Side-chain replacements in a nanobody against a lipoprotein

The target is a lipoprotein, or possibly one domain of it: MTEPLTTDQERAELLAHGQSRAAGLAIDPLPVVRLFTPDAHATWLLASLDPADGDTAWGVMDVGIGMPELGQIKLSDLASIVGPNKQPVMRDRYFKAVRPLSEYLRLAQENGSIVD

The starting nanobody, numbered sequentially and not by an antibody scheme: EVQLVESGGGLVQPGGSLTLSCAASGFTISNANSAWYRQAPGKKRELVAFILSNGFAWYMDSVKGRFTISRDNAKNSVYLQMNSLRAEDTAVYYCAALDLLTKEVSWGQGTLVTVSS

Co-folded model of the target and the binder:
Amino acid sequence: MTEPLTTDQERAELLAHGQSRAAGLAIDPLPVVRLFTPDAHATWLLASLDPADGDTAWGVMDVGIGMPELGQIKLSDLASIVGPNKQPVMRDRYFKAVRPLSEYLRLAQENGSIVD
Amino acid sequence: EVQLVESGGGLVQPGGSLTLSCAASGFTISNANSAWYRQAPGKKRELVAFILSNGFAWYMDSVKGRFTISRDNAKNSVYLQMNSLRAEDTAVYYCAALDLLTKEVSWGQGTLVTVSS
Repeated sequence: MTEPLTTDQERAELLAHGQSRAAGLAIDPLPVVRLFTPDAHATWLLASLDPADGDTAWGVMDVGIGMPELGQIKLSDLASIVGPNKQPVMRDRYFKAVRPLSEYLRLAQENGSIVD
Repeated sequence: EVQLVESGGGLVQPGGSLTLSCAASGFTISNANSAWYRQAPGKKRELVAFILSNGFAWYMDSVKGRFTISRDNAKNSVYLQMNSLRAEDTAVYYCAALDLLTKEVSWGQGTLVTVSS
């Protein structure tokens, strides 16, 4: 069994932000969780989950090509990339957001990659 | 010399299909993150799909279920199969890749896709 991509608390925060987005509130949340691929230089800073499916996350995506951007990605898709001889997507256990998502996006686009 | 060369663009009717190809030279595509971007006139370049070196594929929402990104390691190439094309898919499509060994990013010159009746 691989480690879960989010803790219960992180999932609850993601859903709370997602409920606010679905209600049309203009929020700029702190990202809740950072996920990464140790062997493929990809990083995701996720700030919300869609309350309709509990699976579609929203955040900043960085695949190392110099153009990070906002996007949606399913947690179930991220979990599915675990295979023999390949590293799974991992949760950054030490991540603490220090900026709202919009600032992480702006800095990532200026830098060409997600910054800490 | 590192190169990415796109091909396969053209004029197609709505509902039609095209396959875009991206041939890599100077590095091994299986050790790269690869992506297709597109840019319509007057718009920002946007990420359409990517495939990571480990095989994980992702798609933007508007193309999911219609487009498929794939990799052929023997031909050192990445492909974008585009089905059920719509007028809003009209753009120049660019292949890009990050070589995970050298950390170098390369871009192709682009191939034009026009979806018009």

All structures and effects on binding described here are computed, and none is measured.

The first candidate is N54W/W58F, both in the binder's CDR2. Asn54 only grazes target Ile81, while Trp58 rests against target Met61 and Ile73 and hydrogen bonds to the backbone of Gln72. Predicted affinity decreases, so the starting design remains the parent. Trp54 spreads over target Thr37, Ala40, Ile81, Gly83 and Pro84, and Phe58 meets Trp44, Ile73, Leu78 and Ile81. However, phenylalanine has no ring NH to offer Gln72, and binder Leu52 and Phe56 lose target Val63 and Ile73, respectively. These losses may outweigh the added contact, though neither replacement can be blamed alone.

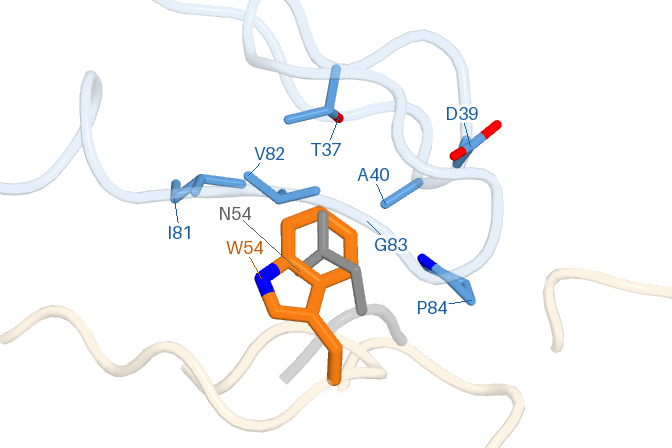
N54W, with the old side chain in gray, the new one in orange, and target residues including Thr37, Ala40, Ile81 and Pro84 in blue. Throughout, dashed lines are the polar contacts of just the one model drawn; the discussion ignores those that don't recur across predictions.

Next comes F56V/A97F. Binder Phe56 in CDR2 lies against target Ile73, Asp77 and Ile81, and Ala97 in CDR3 just brushes target Ile65. The modelled interaction gets weaker. Val56 keeps Asp77 and Ile81 but falls short of Ile73, while Phe97 still only brushes Ile65. The pair seems to remove useful hydrophobic surface and add bulk where it earns nothing.

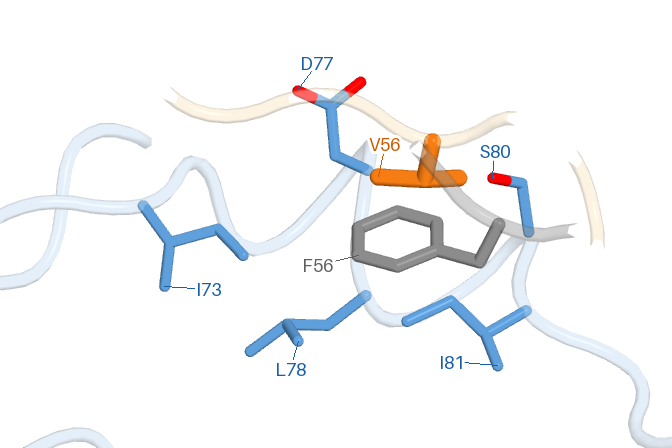
F56V beside target Ile73, Asp77, Leu78 and Ile81.

K103G removes a CDR3 lysine side chain that leans on target His41. This is a better predicted binder, and it becomes the parent. Gly103 has no lasting contact with the target, so the contacts do not explain the gain. Glycine might let the loop settle more comfortably, or losing the positive charge might help.

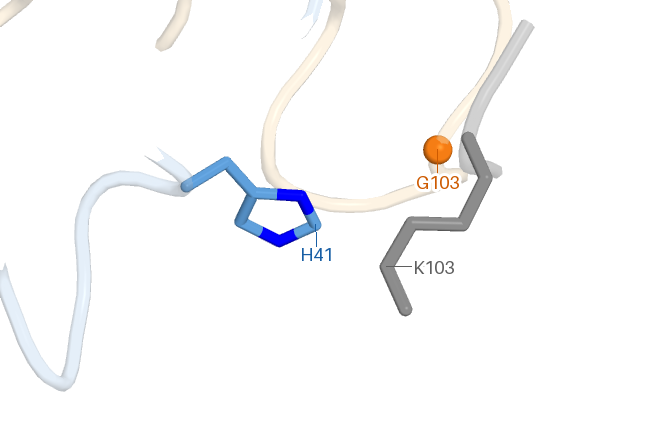
K103G with target His41.

A97M lengthens the CDR3 alanine that skims target Ile65. Predicted affinity decreases sharply. Met97 has the same marginal contact, which leaves the drop unexplained at the interface. Since the Phe97 candidate also lost ground, one possibility is that large side chains here disturb the binder's own loop packing.

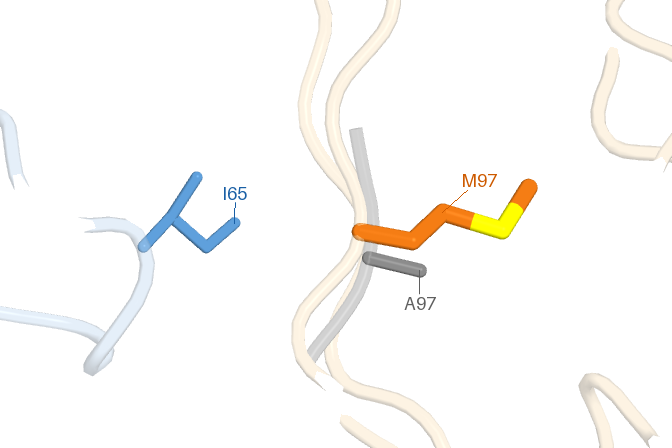
A97M near target Ile65.

F56P/L98N changes two binder loops. Phe56 covers target Ile73, Asp77 and Ile81, and Leu98 in CDR3 sits against target His41 and Gly64. The result is a much poorer predicted binder. Pro56 retains only Ile81, while Asn98 hydrogen bonds to His41 and the Gly64 backbone. Binder Asn33 and Leu52 both lose their hold on target Val63, and binder Asn54 shifts from target Val82 to Gly83. Proline may distort CDR2 as well as removing the aromatic ring, but a polar residue at 98 could share the blame.

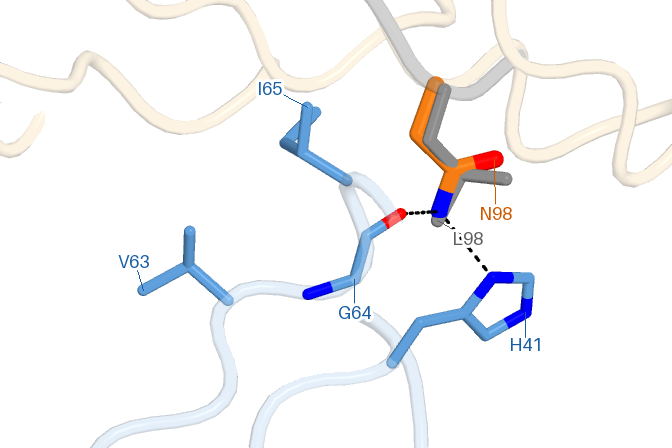
L98N among target His41, Val63, Gly64 and Ile65.

The next candidate is N54I/L100A. In the parent, binder Asn54 touches target Val82 and hydrogen bonds to its backbone, and Leu100 in CDR3 contacts target Ala40, His41 and Pro84. The modelled interaction gets stronger, and both replacements are carried forward with K103G. Ile54 nestles against target Ala40, Ile81 and Lys86, with a hydrogen bond from its backbone to Lys86. Ala100 hardly reaches His41, and binder Leu52 trades target Ile81 for Ala42. Better hydrophobic packing at 54 is a plausible cause, although trimming residue 100 may also help.

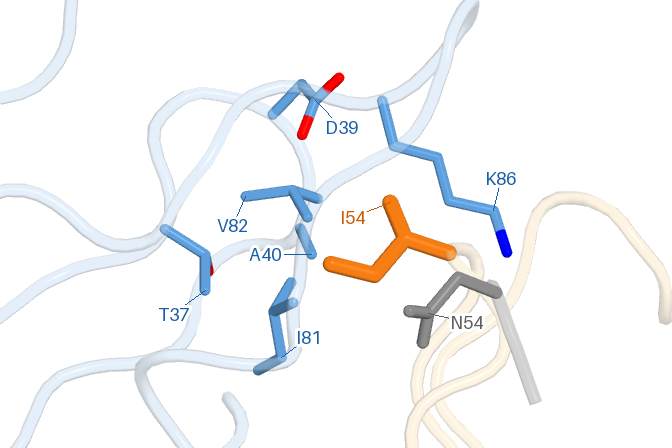
N54I with target Ala40, Ile81, Val82 and Lys86.

S34M/F56E alters binder Ser34 in CDR1, which has only a glancing contact with target Ile65, and Phe56, seated on target Ile73, Asp77 and Ile81. Predicted affinity decreases steeply, and the complex cannot be modelled reliably enough to read new contacts. Glutamate would put a negative charge near Asp77 and two isoleucines, which looks unfavorable, but the larger residue at 34 could also be disruptive.

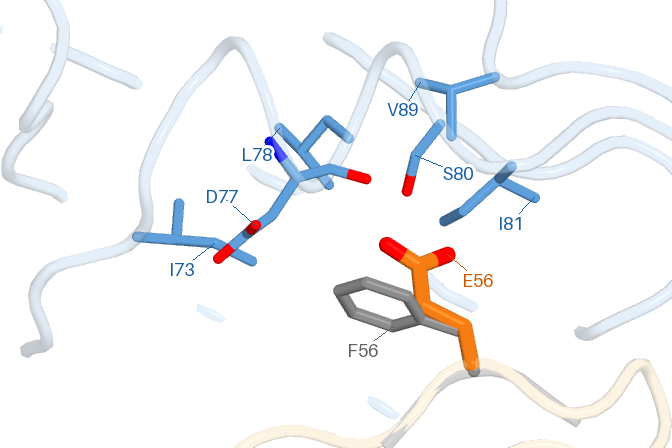
F56E laid onto the parent's pose, near target Ile73, Asp77, Leu78 and Ile81.

A35D replaces a CDR1 alanine at the fringe of target Ile65. It gives a poorer predicted binder. Asp35 does make fuller contact with Ile65, but pressing a carboxylate against a hydrocarbon side chain probably costs more in lost hydration than the packing returns.

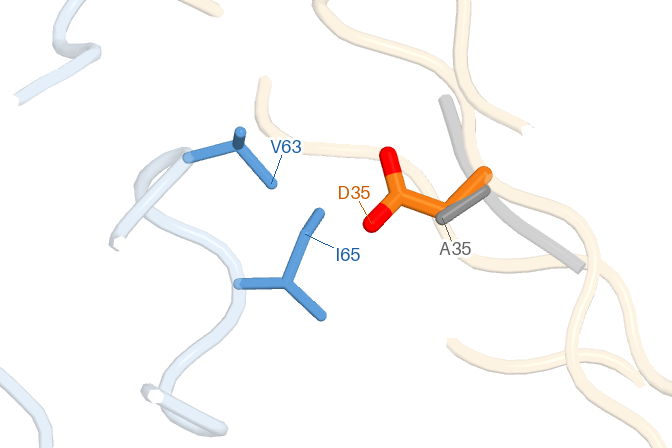
A35D next to target Val63 and Ile65.

W58T changes only the binder tryptophan that contacts target Met61 and Ile73 and bonds to the Gln72 backbone. The modelled interaction gets weaker. Thr58 still touches Ile73, but both the Met61 contact and the hydrogen bond disappear, presumably because threonine is too short to make them. Either loss could be responsible.

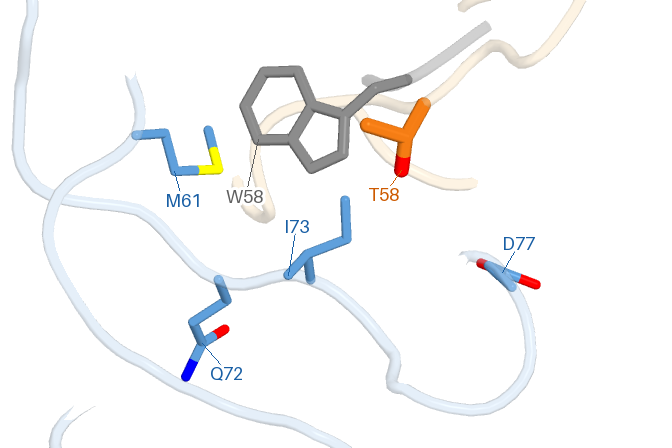
W58T with target Met61, Gln72 and Ile73.

N33T replaces the CDR1 asparagine that hydrogen bonds to the target backbone at both Ala40 and Val63. Predicted affinity decreases. Thr33 makes neither bond and only skims target Ala40, Val63 and Ile65, and binder Leu52 comes away from Val63 too. The amide appears to bridge two target loops in a way that a shorter hydroxyl side chain cannot.

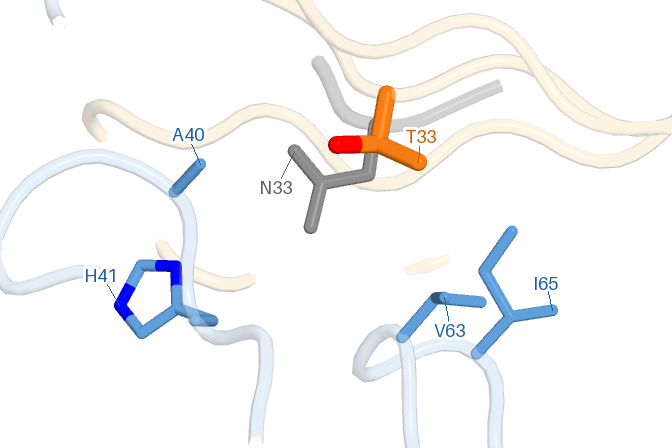
N33T among target Ala40, His41, Val63 and Ile65.

V105I adds one carbon to a CDR3 valine resting on target Ile65. Predicted affinity is essentially unchanged, and the parent keeps its valine. Ile105 rests on the same residue, which suggests that either branched hydrophobic side chain does the job.

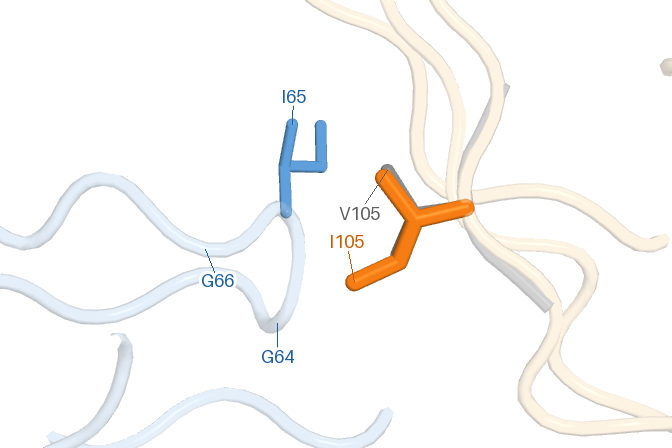
V105I beside target Gly64, Ile65 and Gly66.

W58N returns to binder Trp58, with its contacts to target Met61 and Ile73 and its bond to the Gln72 backbone. The modelled interaction is about as strong as before, and Trp58 stays. Asn58 gives up Met61 but keeps Ile73 and the hydrogen bond. Threonine kept Ile73 without that bond and fared worse, so the bond probably matters more than the large ring.

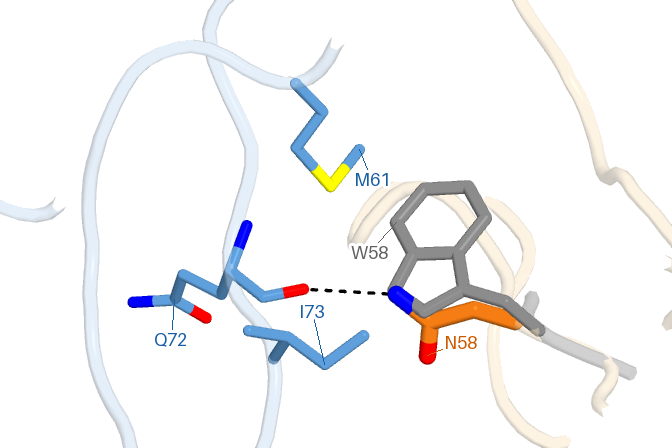
W58N with target Met61, Gln72 and Ile73.

N33W puts tryptophan in place of the binder asparagine linking the backbones of target Ala40 and Val63. This is a far poorer predicted binder, with no trustworthy placement on the target. An indole can donate a hydrogen bond, but it is probably too bulky for the space the amide occupies.

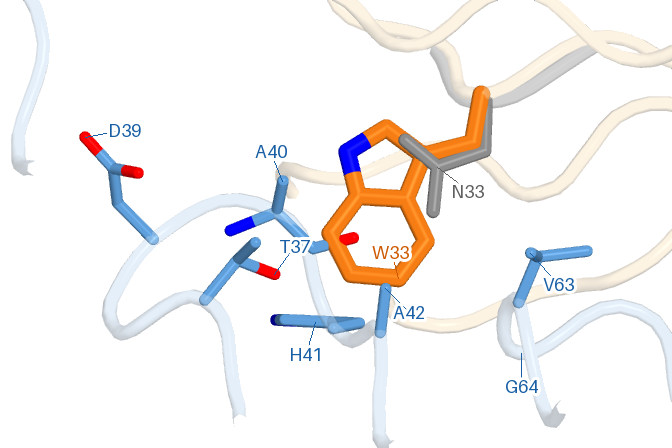
N33W laid onto the parent's pose, with target Ala40, His41, Ala42 and Val63.

N33S puts serine at the same binder position, where asparagine bonds to target Ala40 and Val63. Predicted affinity decreases by a large margin. Ser33 has only faint contact with target Ala40, Val63 and Ile65. Binder Leu52 loses Val63, and binder Ala96 and Trp107 lose Ile65. With smaller and larger replacements both faring badly, the reach and bonding geometry of asparagine seem to help seat the surrounding interface.

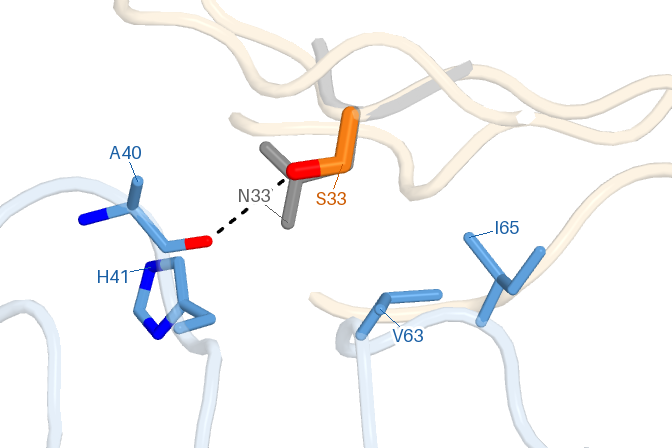
N33S among target Ala40, His41, Val63 and Ile65.

W58M/A96Y pairs a CDR2 replacement with one in CDR3. Binder Trp58 engages target Met61, Ile73 and the Gln72 backbone, and Ala96 sits against target Ile65. The modelled interaction gets much weaker, and no dependable bound arrangement emerges. Methionine's side chain cannot donate the bond to Gln72, and tyrosine may crowd Ile65, but the two effects cannot be separated.

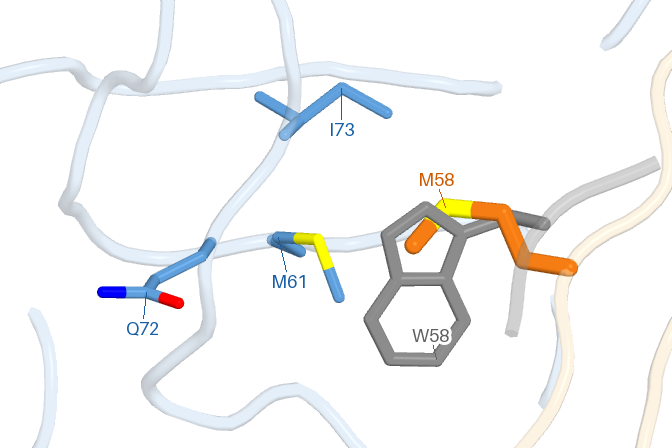
W58M near target Met61, Gln72 and Ile73.

L98F replaces the CDR3 leucine lying against target His41 and Gly64. Predicted affinity increases, and this candidate becomes the parent. Phe98 keeps both contacts and extends to target Ile65, while binder Leu52 picks up target Ala40. The broad, flat ring likely covers the surface from the histidine to the hydrophobic loop more fully than leucine does.

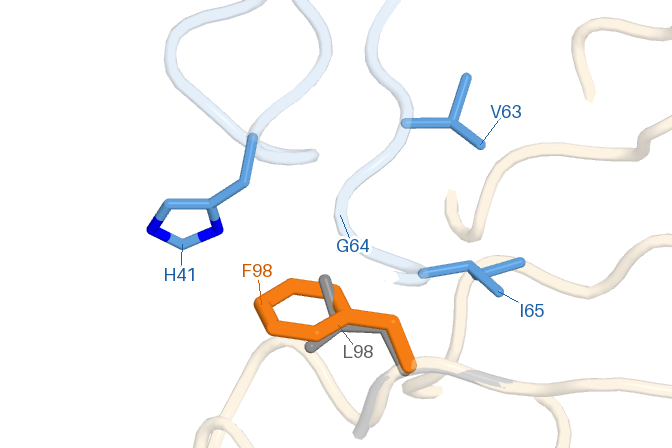
L98F with target His41, Val63, Gly64 and Ile65.

I29V/S34T makes two conservative replacements in CDR1. Binder Ile29 has no persistent target contact, and Ser34 merely grazes target Ile65. Predicted affinity stays about level, and neither is kept. Val29 and Thr34 are just as peripheral, which probably explains the indifference. Binder Ile54 gains a contact with target Thr37, to no evident benefit.

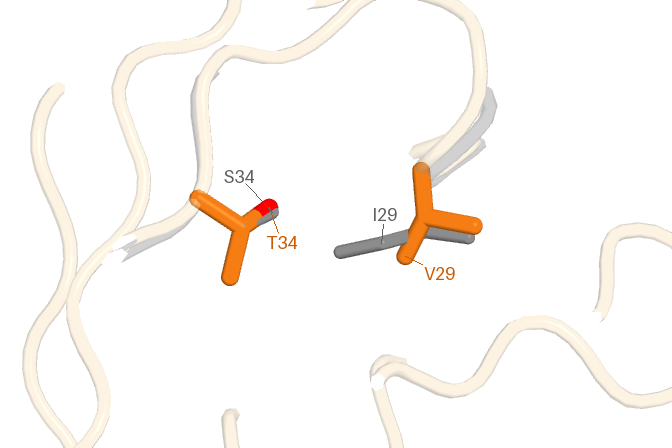
I29V/S34T, with no target residue close enough to be drawn.

L52I/F98L changes binder Leu52 in CDR2, which contacts target Ala40, Ala42 and Val63, and Phe98, which covers target His41, Gly64 and Ile65. It is a much poorer predicted binder. Ile52 loses Ala42, and binder Leu98 and Ala96 both lose Ile65. A new bond from the backbone of binder Ala100 to His41 does not compensate. Undoing L98F probably accounts for part of the drop, and isoleucine's branching near the backbone may fit less well at 52.

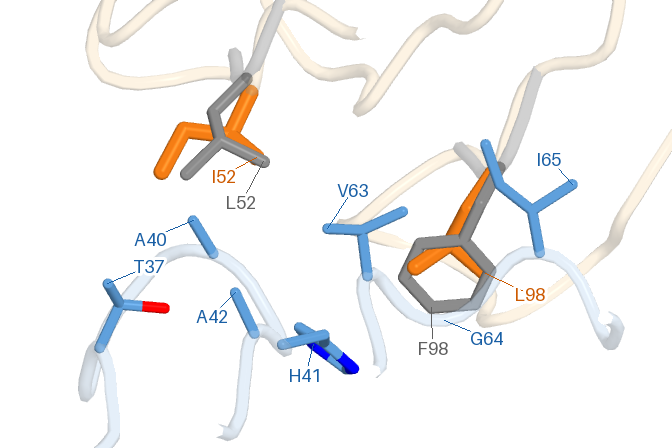
L52I/F98L with target Ala40, His41, Ala42, Val63, Gly64 and Ile65.

The best design overall carries N54I/L98F/L100A/K103G. It is a far better predicted binder than the starting nanobody, and its interface is modelled with confidence.

Its sequence is: EVQLVESGGGLVQPGGSLTLSCAASGFTISNANSAWYRQAPGKKRELVAFILSIGFAWYMDSVKGRFTISRDNAKNSVYLQMNSLRAEDTAVYYCAAFDALTGEVSWGQGTLVTVSS

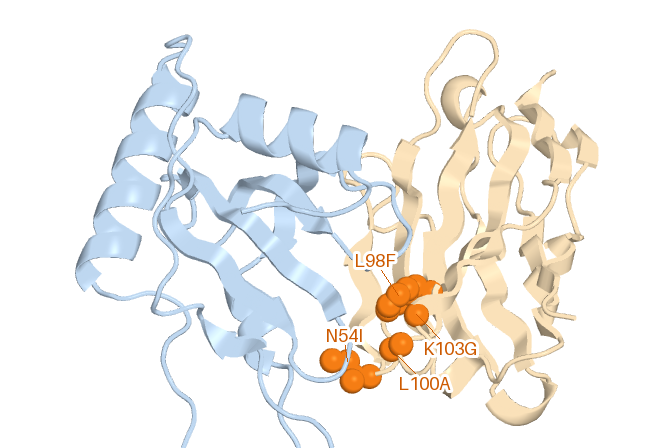
The whole final complex, with the target in pale blue, the binder in pale orange and the side chains that differ from the start as orange spheres.

Against this target, the predictions favor broad hydrophobic coverage anchored by hydrogen bonds to the target's backbone. The clearest preference is for binder Asn33, which bridges target Ala40 and Val63. Binder position 58 appears to need a donor that reaches target Gln72, and tryptophan or asparagine serves. In CDR2, the favored designs have Phe50 and Leu52 against target Val63, Ile54 against Ala40, Ile81 and Lys86, and Phe56 over Ile73 and the Asp77 to Ile81 stretch. The evidence at 52, 54 and 56 comes only from paired replacements, and position 50 is untested.

In CDR3, the predictions favor phenylalanine at 98, glycine at 103 and valine or isoleucine at 105, with alanine at 100 supported only alongside Ile54. Target Ile65 is surrounded by binder Ala96, Phe98, Val105, Tyr37 and Trp107. In the binder's framework, Tyr37, Arg45 and Trp107 cover target Met67 and the Leu47 backbone bonds to target Glu69, though no candidate varies these positions.

The predictions argue against replacing binder Asn33, adding bulk at 97 and perhaps 96, placing an acid at 35 and probably at 56, or giving up the aromatic ring at 56. Extra contacts alone are a poor guide, since several candidates gain them while predicted affinity decreases.